# Nanobody mutations against a glutaredoxin domain

The target, a glutaredoxin domain-containing protein from Oceanithermus: MNPPEVVLLTAPGCRRSERVRRAFKRAGLPFRELPLDDPEGARIAAEHRILASPGILVCGQPVGVFELFPECRFDPARLAARLKEVAPC

The starting nanobody: EVQLVESGGGLVQAGESLRLSCAASGSLSGPYSAGWYRQPPGKQREGVAAIYILDVTYYAESVKGRFAISKANAKNTVYLQMNSLRPEDTAVYYCKVYYGGDSYWGQGTQVTVSS

The predicted pose of the binder on its target:
């Protein structure tokens, strides 16, 4: 069994990347961080046409930052709904 | 730092039930995710169940309908209810907690199911 994987694609020094990382950590969410300057991060971004940091993928499917951060605040209920939607991955 | 202690393992006959507990000590003062993993004899460790944010749960196909993961947040304790146990459920069971950007593992508890 592979539980749903949340991937955060980040850029060094990017304030929005840091904000999303912090929100995920505070929520107790397991996630894998891949910098966009890492070959695997760059490949995933190109595959999904992710043009800006941060990128978020749930079970390999891109999720918009605005979808999870309405009014610029993390809404864990929206992420939980997306996690339920993609099961099983 | 978080330390996890599993309990509730033992020897049972097929068809019986066990409840595993994973008590967290230390500073769990906010949301966390948790999971149960098992390592059968001579095999790699495999995921059994997970409970993510807002109590979204996931189960291995082989345990769906028989096992249930839950949390008692007031006690910082994670449970695995294991019903209708089978000999192939025999394994060392490990608790994992994800909190504050870090992962923590327990020491494991043995579950042995005889036919």
């Amino acid at each position: 069994m592979n539980p749903p994987e949340v991937v955060l694609l980040t850029a060094p020094g990017c304030r929005r990347s840091e904000r999303v990382r912090r929100a995920f950590k505070r929520a107790g969410l397991p996630f894998r961080e891949l910098p966009l300057d890492d070959p695997e991060g760059a490949r995933i971004a190109a595959e999904h046409r992710i043009l800006a940091s941060p990128g978020i993928l749930v079970c390999g499917q891109p999720v918009g930052v605005f979808e999870l951060f309405p009014e610029c605040r993390f809404d864990p209920a929206r992420l939980a709904a997306r996690l339920k939607e993609v099961a099983p991955c | 730092e978080v330390q996890l202690v599993e309990s509730g393992g033992g020897l049972v006959q097929a068809g019986e039930s066990l409840r595993l507990s994973c008590a967290a000590s230390g500073s769990l003062s906010g949301p966390y995710s948790a999971g149960w993993y098992r390592q059968p004899p001579g095999k790699q460790r495999e995921g059994v169940a997970a409970i993510y944010i807002l109590d979204v749960t996931y189960y291995a196909e082989s345990v769906k309908g028989r096992f249930a993961i839950s949390k008692a947040n007031a006690k910082n304790t994670v449970y695995l209810q294991m019903n209708s146990l089978r000999p192939e459920d025999t394994a060392v069971y490990y608790c994992k907690v994800y909190y504050g950007g870090d992962s923590y593992w327990g020491q494991g508890t043995q579950v042995t199911v005889s036919s």

The site spans target helix residues K25–A27 and P76–K84, with loop residues M1, P3, P4, G28–F31 and A87. Numbering is sequential along each chain, not by an antibody scheme. Structures and binding outcomes here are all computed, with no measured affinities behind them. Each mutant is built from, and compared with, the incumbent, the best nanobody so far.

## CDR1 and CDR2

Nanobody Y32 grazes target G28, while L54 rests on target P76, A77 and A80. What do Y32G and L54K do together?

Prediction: The calculation strongly disfavors them. No reliable binding arrangement emerges. Losing a ring or adding positive charge could be responsible.

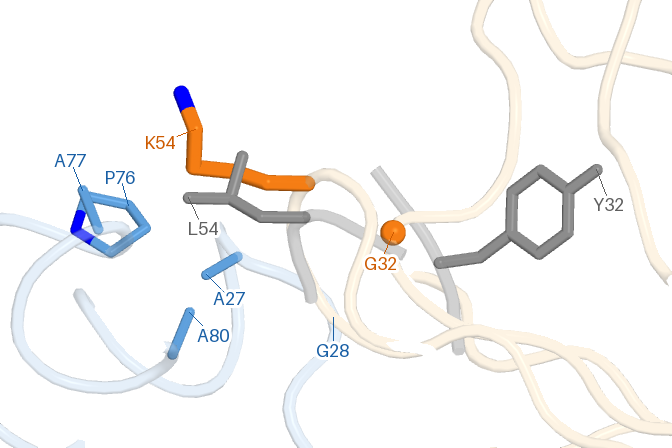
L54K and Y32G near target G28, P76 and A80, with old side chains gray, new ones orange and target residues blue. These views use one predicted model apiece and draw its polar contacts as dashes; only those that persist from model to model count as bonds in the text.

S33 hydrogen-bonds to the backbone of target G28 and touches P30. Y58 contacts target P4, L83 and A87, hydrogen-bonding to the L83 backbone. How does S33T with Y58H fare?

Prediction: Predicted affinity is lower. T33 keeps serine's contacts, but H58 loses L83, and nanobody I53 and Y98 each lose an interaction with target L29. The smaller, more polar histidine may suit this nonpolar patch poorly.

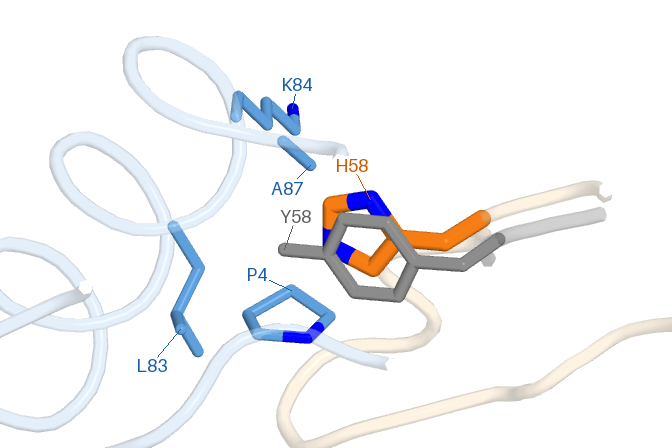
Y58H beside target P4, L83 and A87.

L54 and V56 lie along the target's P76–K84 helix, V56 against A80 and K84. What follows from L54Y plus V56W?

Prediction: This mutant is heavily disfavored by the calculation, which cannot place it confidently. Large rings may crowd the helix face.

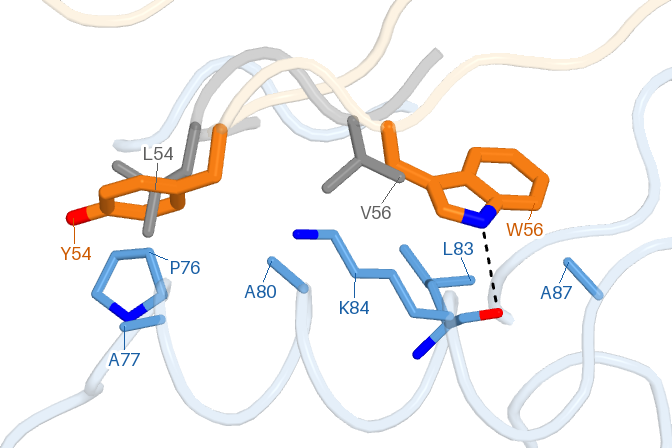
L54Y and V56W along target P76, A80 and K84.

## CDR3 and its neighbors

Y98 lies on target G28, L29 and P30 and hydrogen-bonds to the L29 backbone; G100 skims target K25. What is the effect of Y98F with G100E?

Prediction: The pair is favored by the calculation and joins the incumbent. F98 keeps the packing without the hydrogen bond. E100 only brushes target K25 and R26, though their positive charge may attract it. Neither mutation can claim the gain alone.

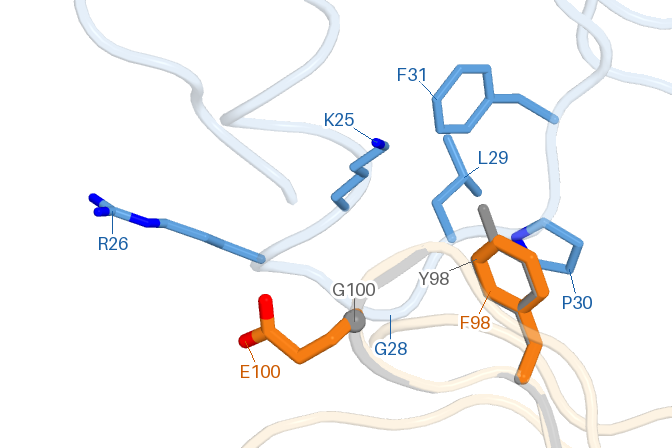
Y98F and G100E near target K25, R26 and G28–F31.

S33 bonds to target G28, and F98 covers target G28–P30. How do S33N and F98N affect this region?

Prediction: Predicted affinity is much lower. The nanobody shifts, N33 hydrogen-bonds to target E5 instead, and N98 finds no lasting partner. The original serine and ring probably help anchor this loop.

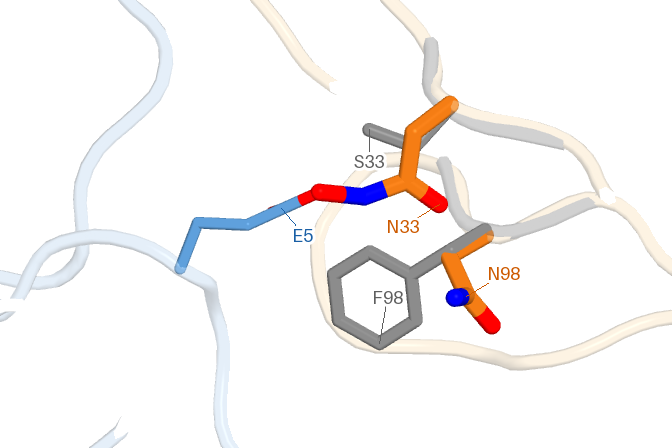
S33N and F98N with target E5, the two binders overlaid.

V56 touches target A80 and K84, and G101 lies at the edge of target K25. What happens with V56D and G101E?

Prediction: The calculation strongly disfavors the mutant and settles on no dependable complex. Nearby lysines do not guarantee a home for acids; the lost valine packing or glycine flexibility may matter more.

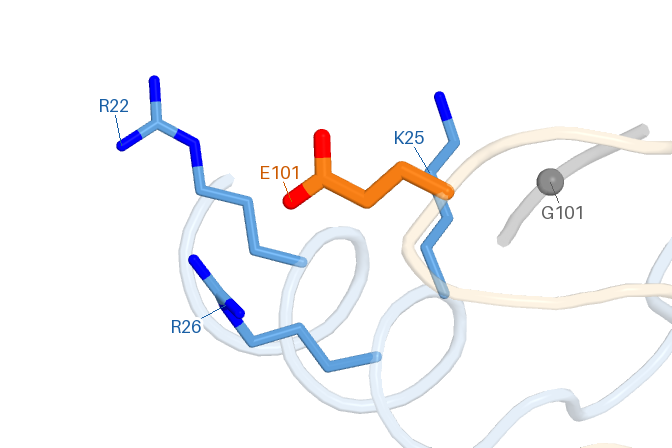
G101E near target R22, K25 and R26.

## Around the target's N-terminus and K25–P30

P31 contacts target A27. Y58 now touches target P4 and hydrogen-bonds to the L83 backbone. Where do P31G and Y58F lead?

Prediction: Predicted affinity is higher, and both mutations carry forward. G31 makes a backbone-to-backbone hydrogen bond with target R26, plausibly because glycine is flexible and has the amide hydrogen proline lacks. F58 spreads across target M1, P3, P4 and A87, a good match for a nonpolar ring. Their separate contributions are unknown.

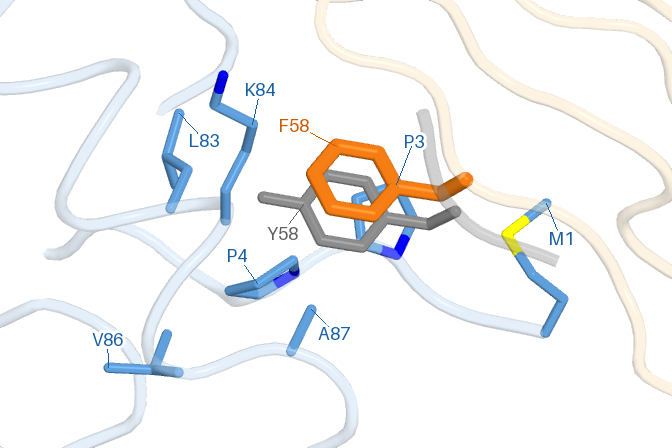
Y58F among target M1, P3, P4, L83 and A87.

Y32 lightly touches target A27 and G28, while F98 sits on target G28–P30. What do Y32W and F98W change?

Prediction: Predicted affinity is essentially unchanged, so the incumbent stays. W32 remains peripheral and W98 keeps only P30. New hydrogen bonds from nanobody G47 and Y52 to the target's N-terminal backbone may offset packing lost there and at I53 and F58.

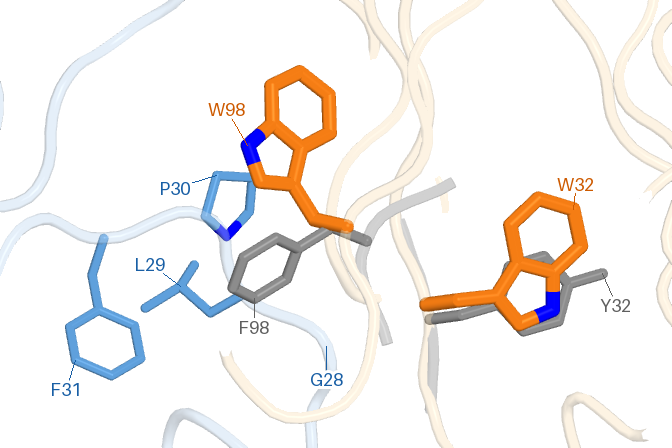
F98W and Y32W near target G28–F31.

G101 makes only glancing contact with target K25. How is G101S alone received?

Prediction: It is strongly disfavored by the calculation. S101 presses against K25, but nanobody I53 loses target L83 and F58 loses target P3. Even a small side chain may disturb the fit here, which could also explain the earlier mutant containing G101E.

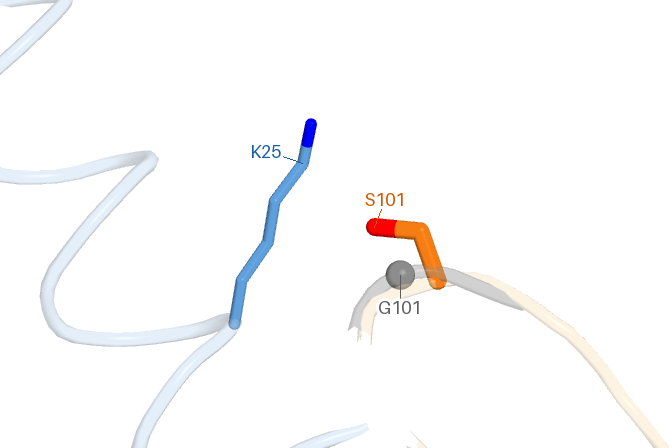
G101S beside target K25.

Y52 stacks against target P3 and P30. What comes of removing its hydroxyl with Y52F?

Prediction: Predicted affinity is lower. F52 keeps both prolines and adds P4, while nanobody F58 loses P3. These contacts do not clearly explain the decline.

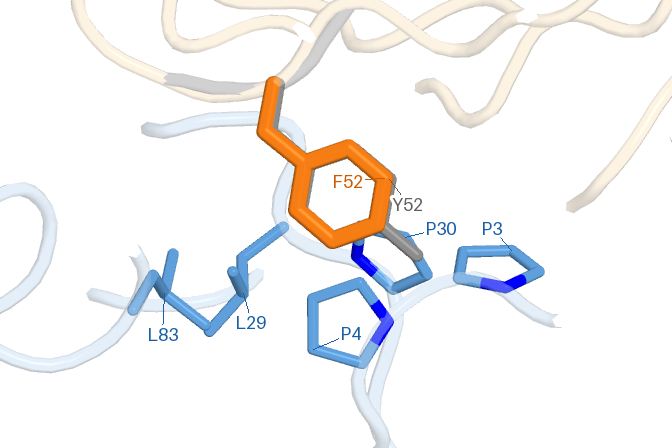
Y52F among target P3, P4 and P30.

With V56 on target A80 and K84, and G101 just reaching target K25, how does V56S plus G101L compare?

Prediction: Predicted affinity falls sharply, with no trustworthy placement. Given G101S, replacing the glycine may be enough, leaving the effect of V56S unresolved.

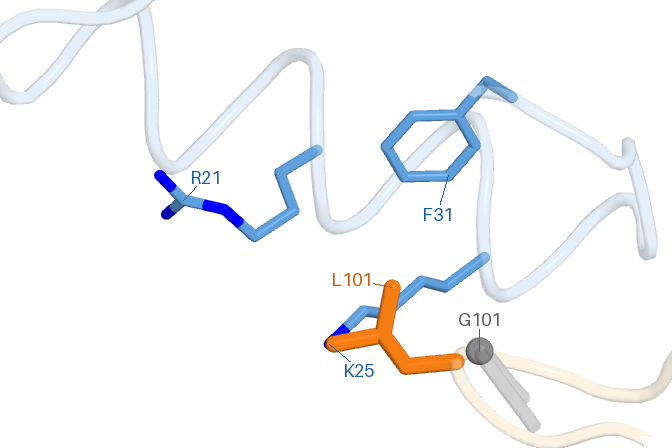
G101L near target R21, K25 and F31, overlaid on the incumbent complex.

Y52 meets target P3 and P30, and V56 meets target A80 and K84. What about Y52R with V56I?

Prediction: The calculation disfavors this pair by a wide margin and leaves its position uncertain. Trading a ring between prolines for a flexible cation is the likelier cause, though isoleucine is not tested alone.

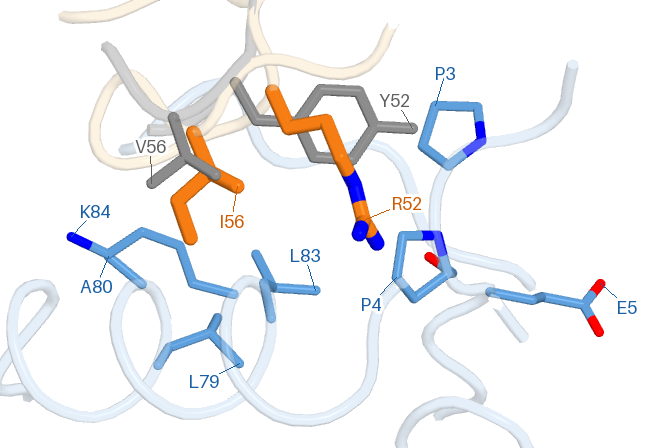
Y52R and V56I near target P3, P4, A80 and K84, overlaid on the incumbent complex.

F58 spans target M1, P3, P4 and A87, and F98 covers target G28–P30. What results from F58L and F98Y?

Prediction: Predicted affinity is far lower. Y98 preserves its packing, but L58 loses P4 and A87, and nanobody I53 loses target L29 and L83. Leucine may be too small for this patch.

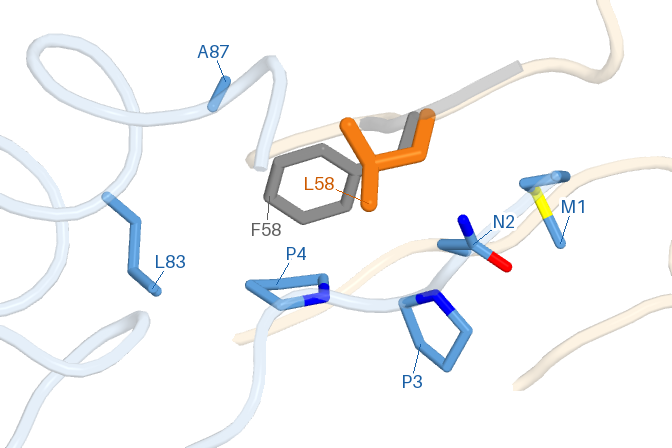
F58L beside target M1, P3, P4 and A87.

Nanobody L28 has no persistent target contact, while F98 rests on the target's G28–P30 loop. How does F98Y behave alongside L28I?

Prediction: The calculation shows no real preference, and the incumbent stands. I28 stays clear of the target and Y98 packs like phenylalanine. This points to F58L as the previous mutant's liability and suggests the hydroxyl at 98 matters little.

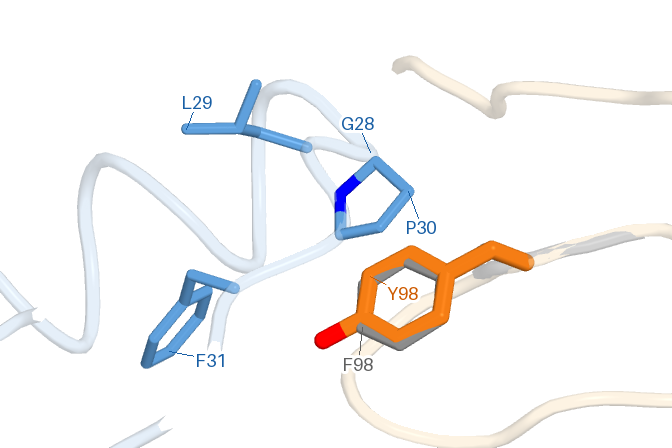
F98Y against target G28–F31.

## The P76–K84 helix

G31 hydrogen-bonds to the backbone of target R26. I53 nestles among target A27, L29, P76, L79, A80 and L83. What do G31T and I53V do?

Prediction: Predicted affinity holds about level, and neither mutation is kept. T31 trades the hydrogen bond for contact with A27. The shorter V53 retains P76, L79 and A80, while nanobody Y52 picks up target L29, perhaps compensating.

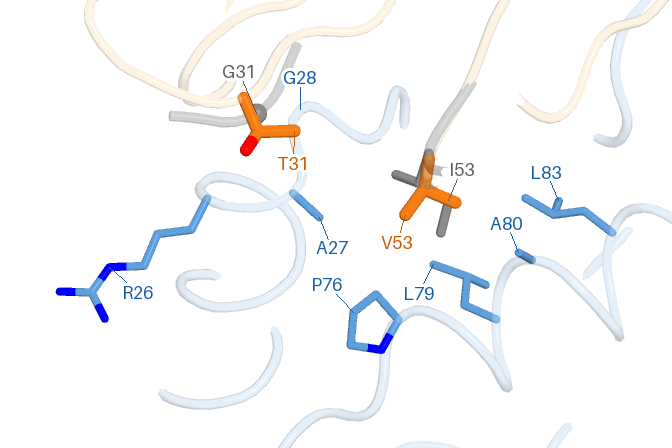
I53V and G31T near target R26, A27, L79 and L83.

L54 now contacts target A77 and A80. What does L54E bring?

Prediction: The mutant is favored by the calculation and becomes the incumbent. E54 touches P76 as well as A77 and A80, although nanobody I53 loses A80. No salt bridge appears, but the negative charge may suit the partial positive charge at the start of this helix.

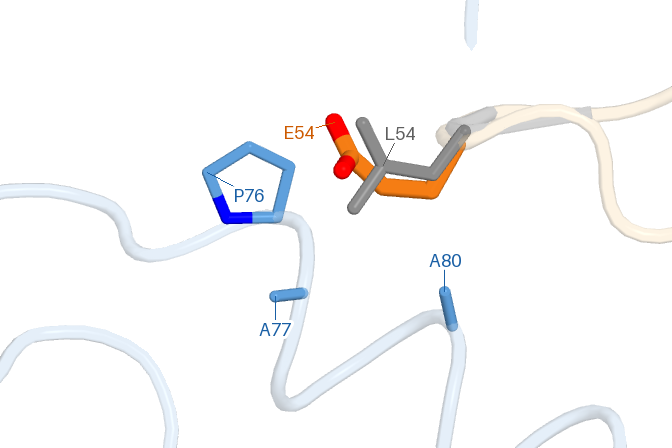
L54E beside target P76, A77 and A80.

E54 lies against target P76, A77 and A80. How does E54Y compare?

Prediction: Predicted affinity is much lower. Y54 loses P76, and nanobody A50 and F58 both lose target M1. A bulky, uncharged ring seems a poor fit here, consistent with the earlier mutant containing L54Y.

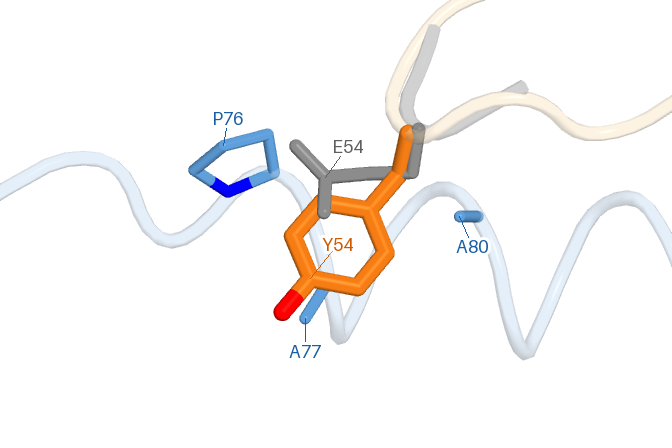
E54Y beside target P76, A77 and A80.

## What the target asks of a binder

The best design carries P31G, L54E, Y58F, Y98F and G100E. Its modeled interface is confident, and its predicted affinity is much higher than the starting nanobody's.

Its sequence: EVQLVESGGGLVQAGESLRLSCAASGSLSGGYSAGWYRQPPGKQREGVAAIYIEDVTFYAESVKGRFAISKANAKNTVYLQMNSLRPEDTAVYYCKVFYEGDSYWGQGTQVTVSS

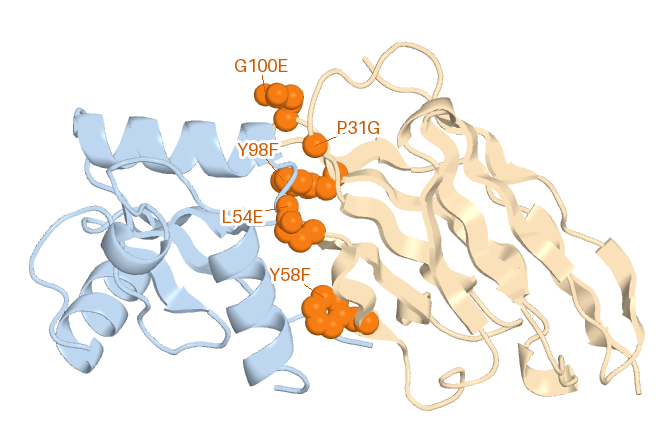
The final complex, target pale blue and nanobody pale orange, with side chains that differ from the start as orange spheres.

The predictions favor a largely nonpolar interface secured by backbone hydrogen bonds. On the nanobody, they favor tyrosine at 52 between target P3 and P30, phenylalanine at 58 over the target's N-terminus and A87, and an aromatic ring at 98 on target G28–P30. A branched hydrophobic residue at 53 fits against the helices, with glutamate at 54 beside target P76. S33 bonds to target G28 and G31 to target R26, although a mutant containing T31 does about as well. E100 is compatible with the basic rim, but its own benefit is unproven.

The predictions argue against replacing G101 or Y52 and against tyrosine at 54. With less certainty, because the mutations come in pairs, they discourage lysine at 54, leucine or histidine at 58, and asparagine at 33 and 98. V56 is the cautious choice: every mutant replacing it is strongly disfavored, but each carries another suspect mutation.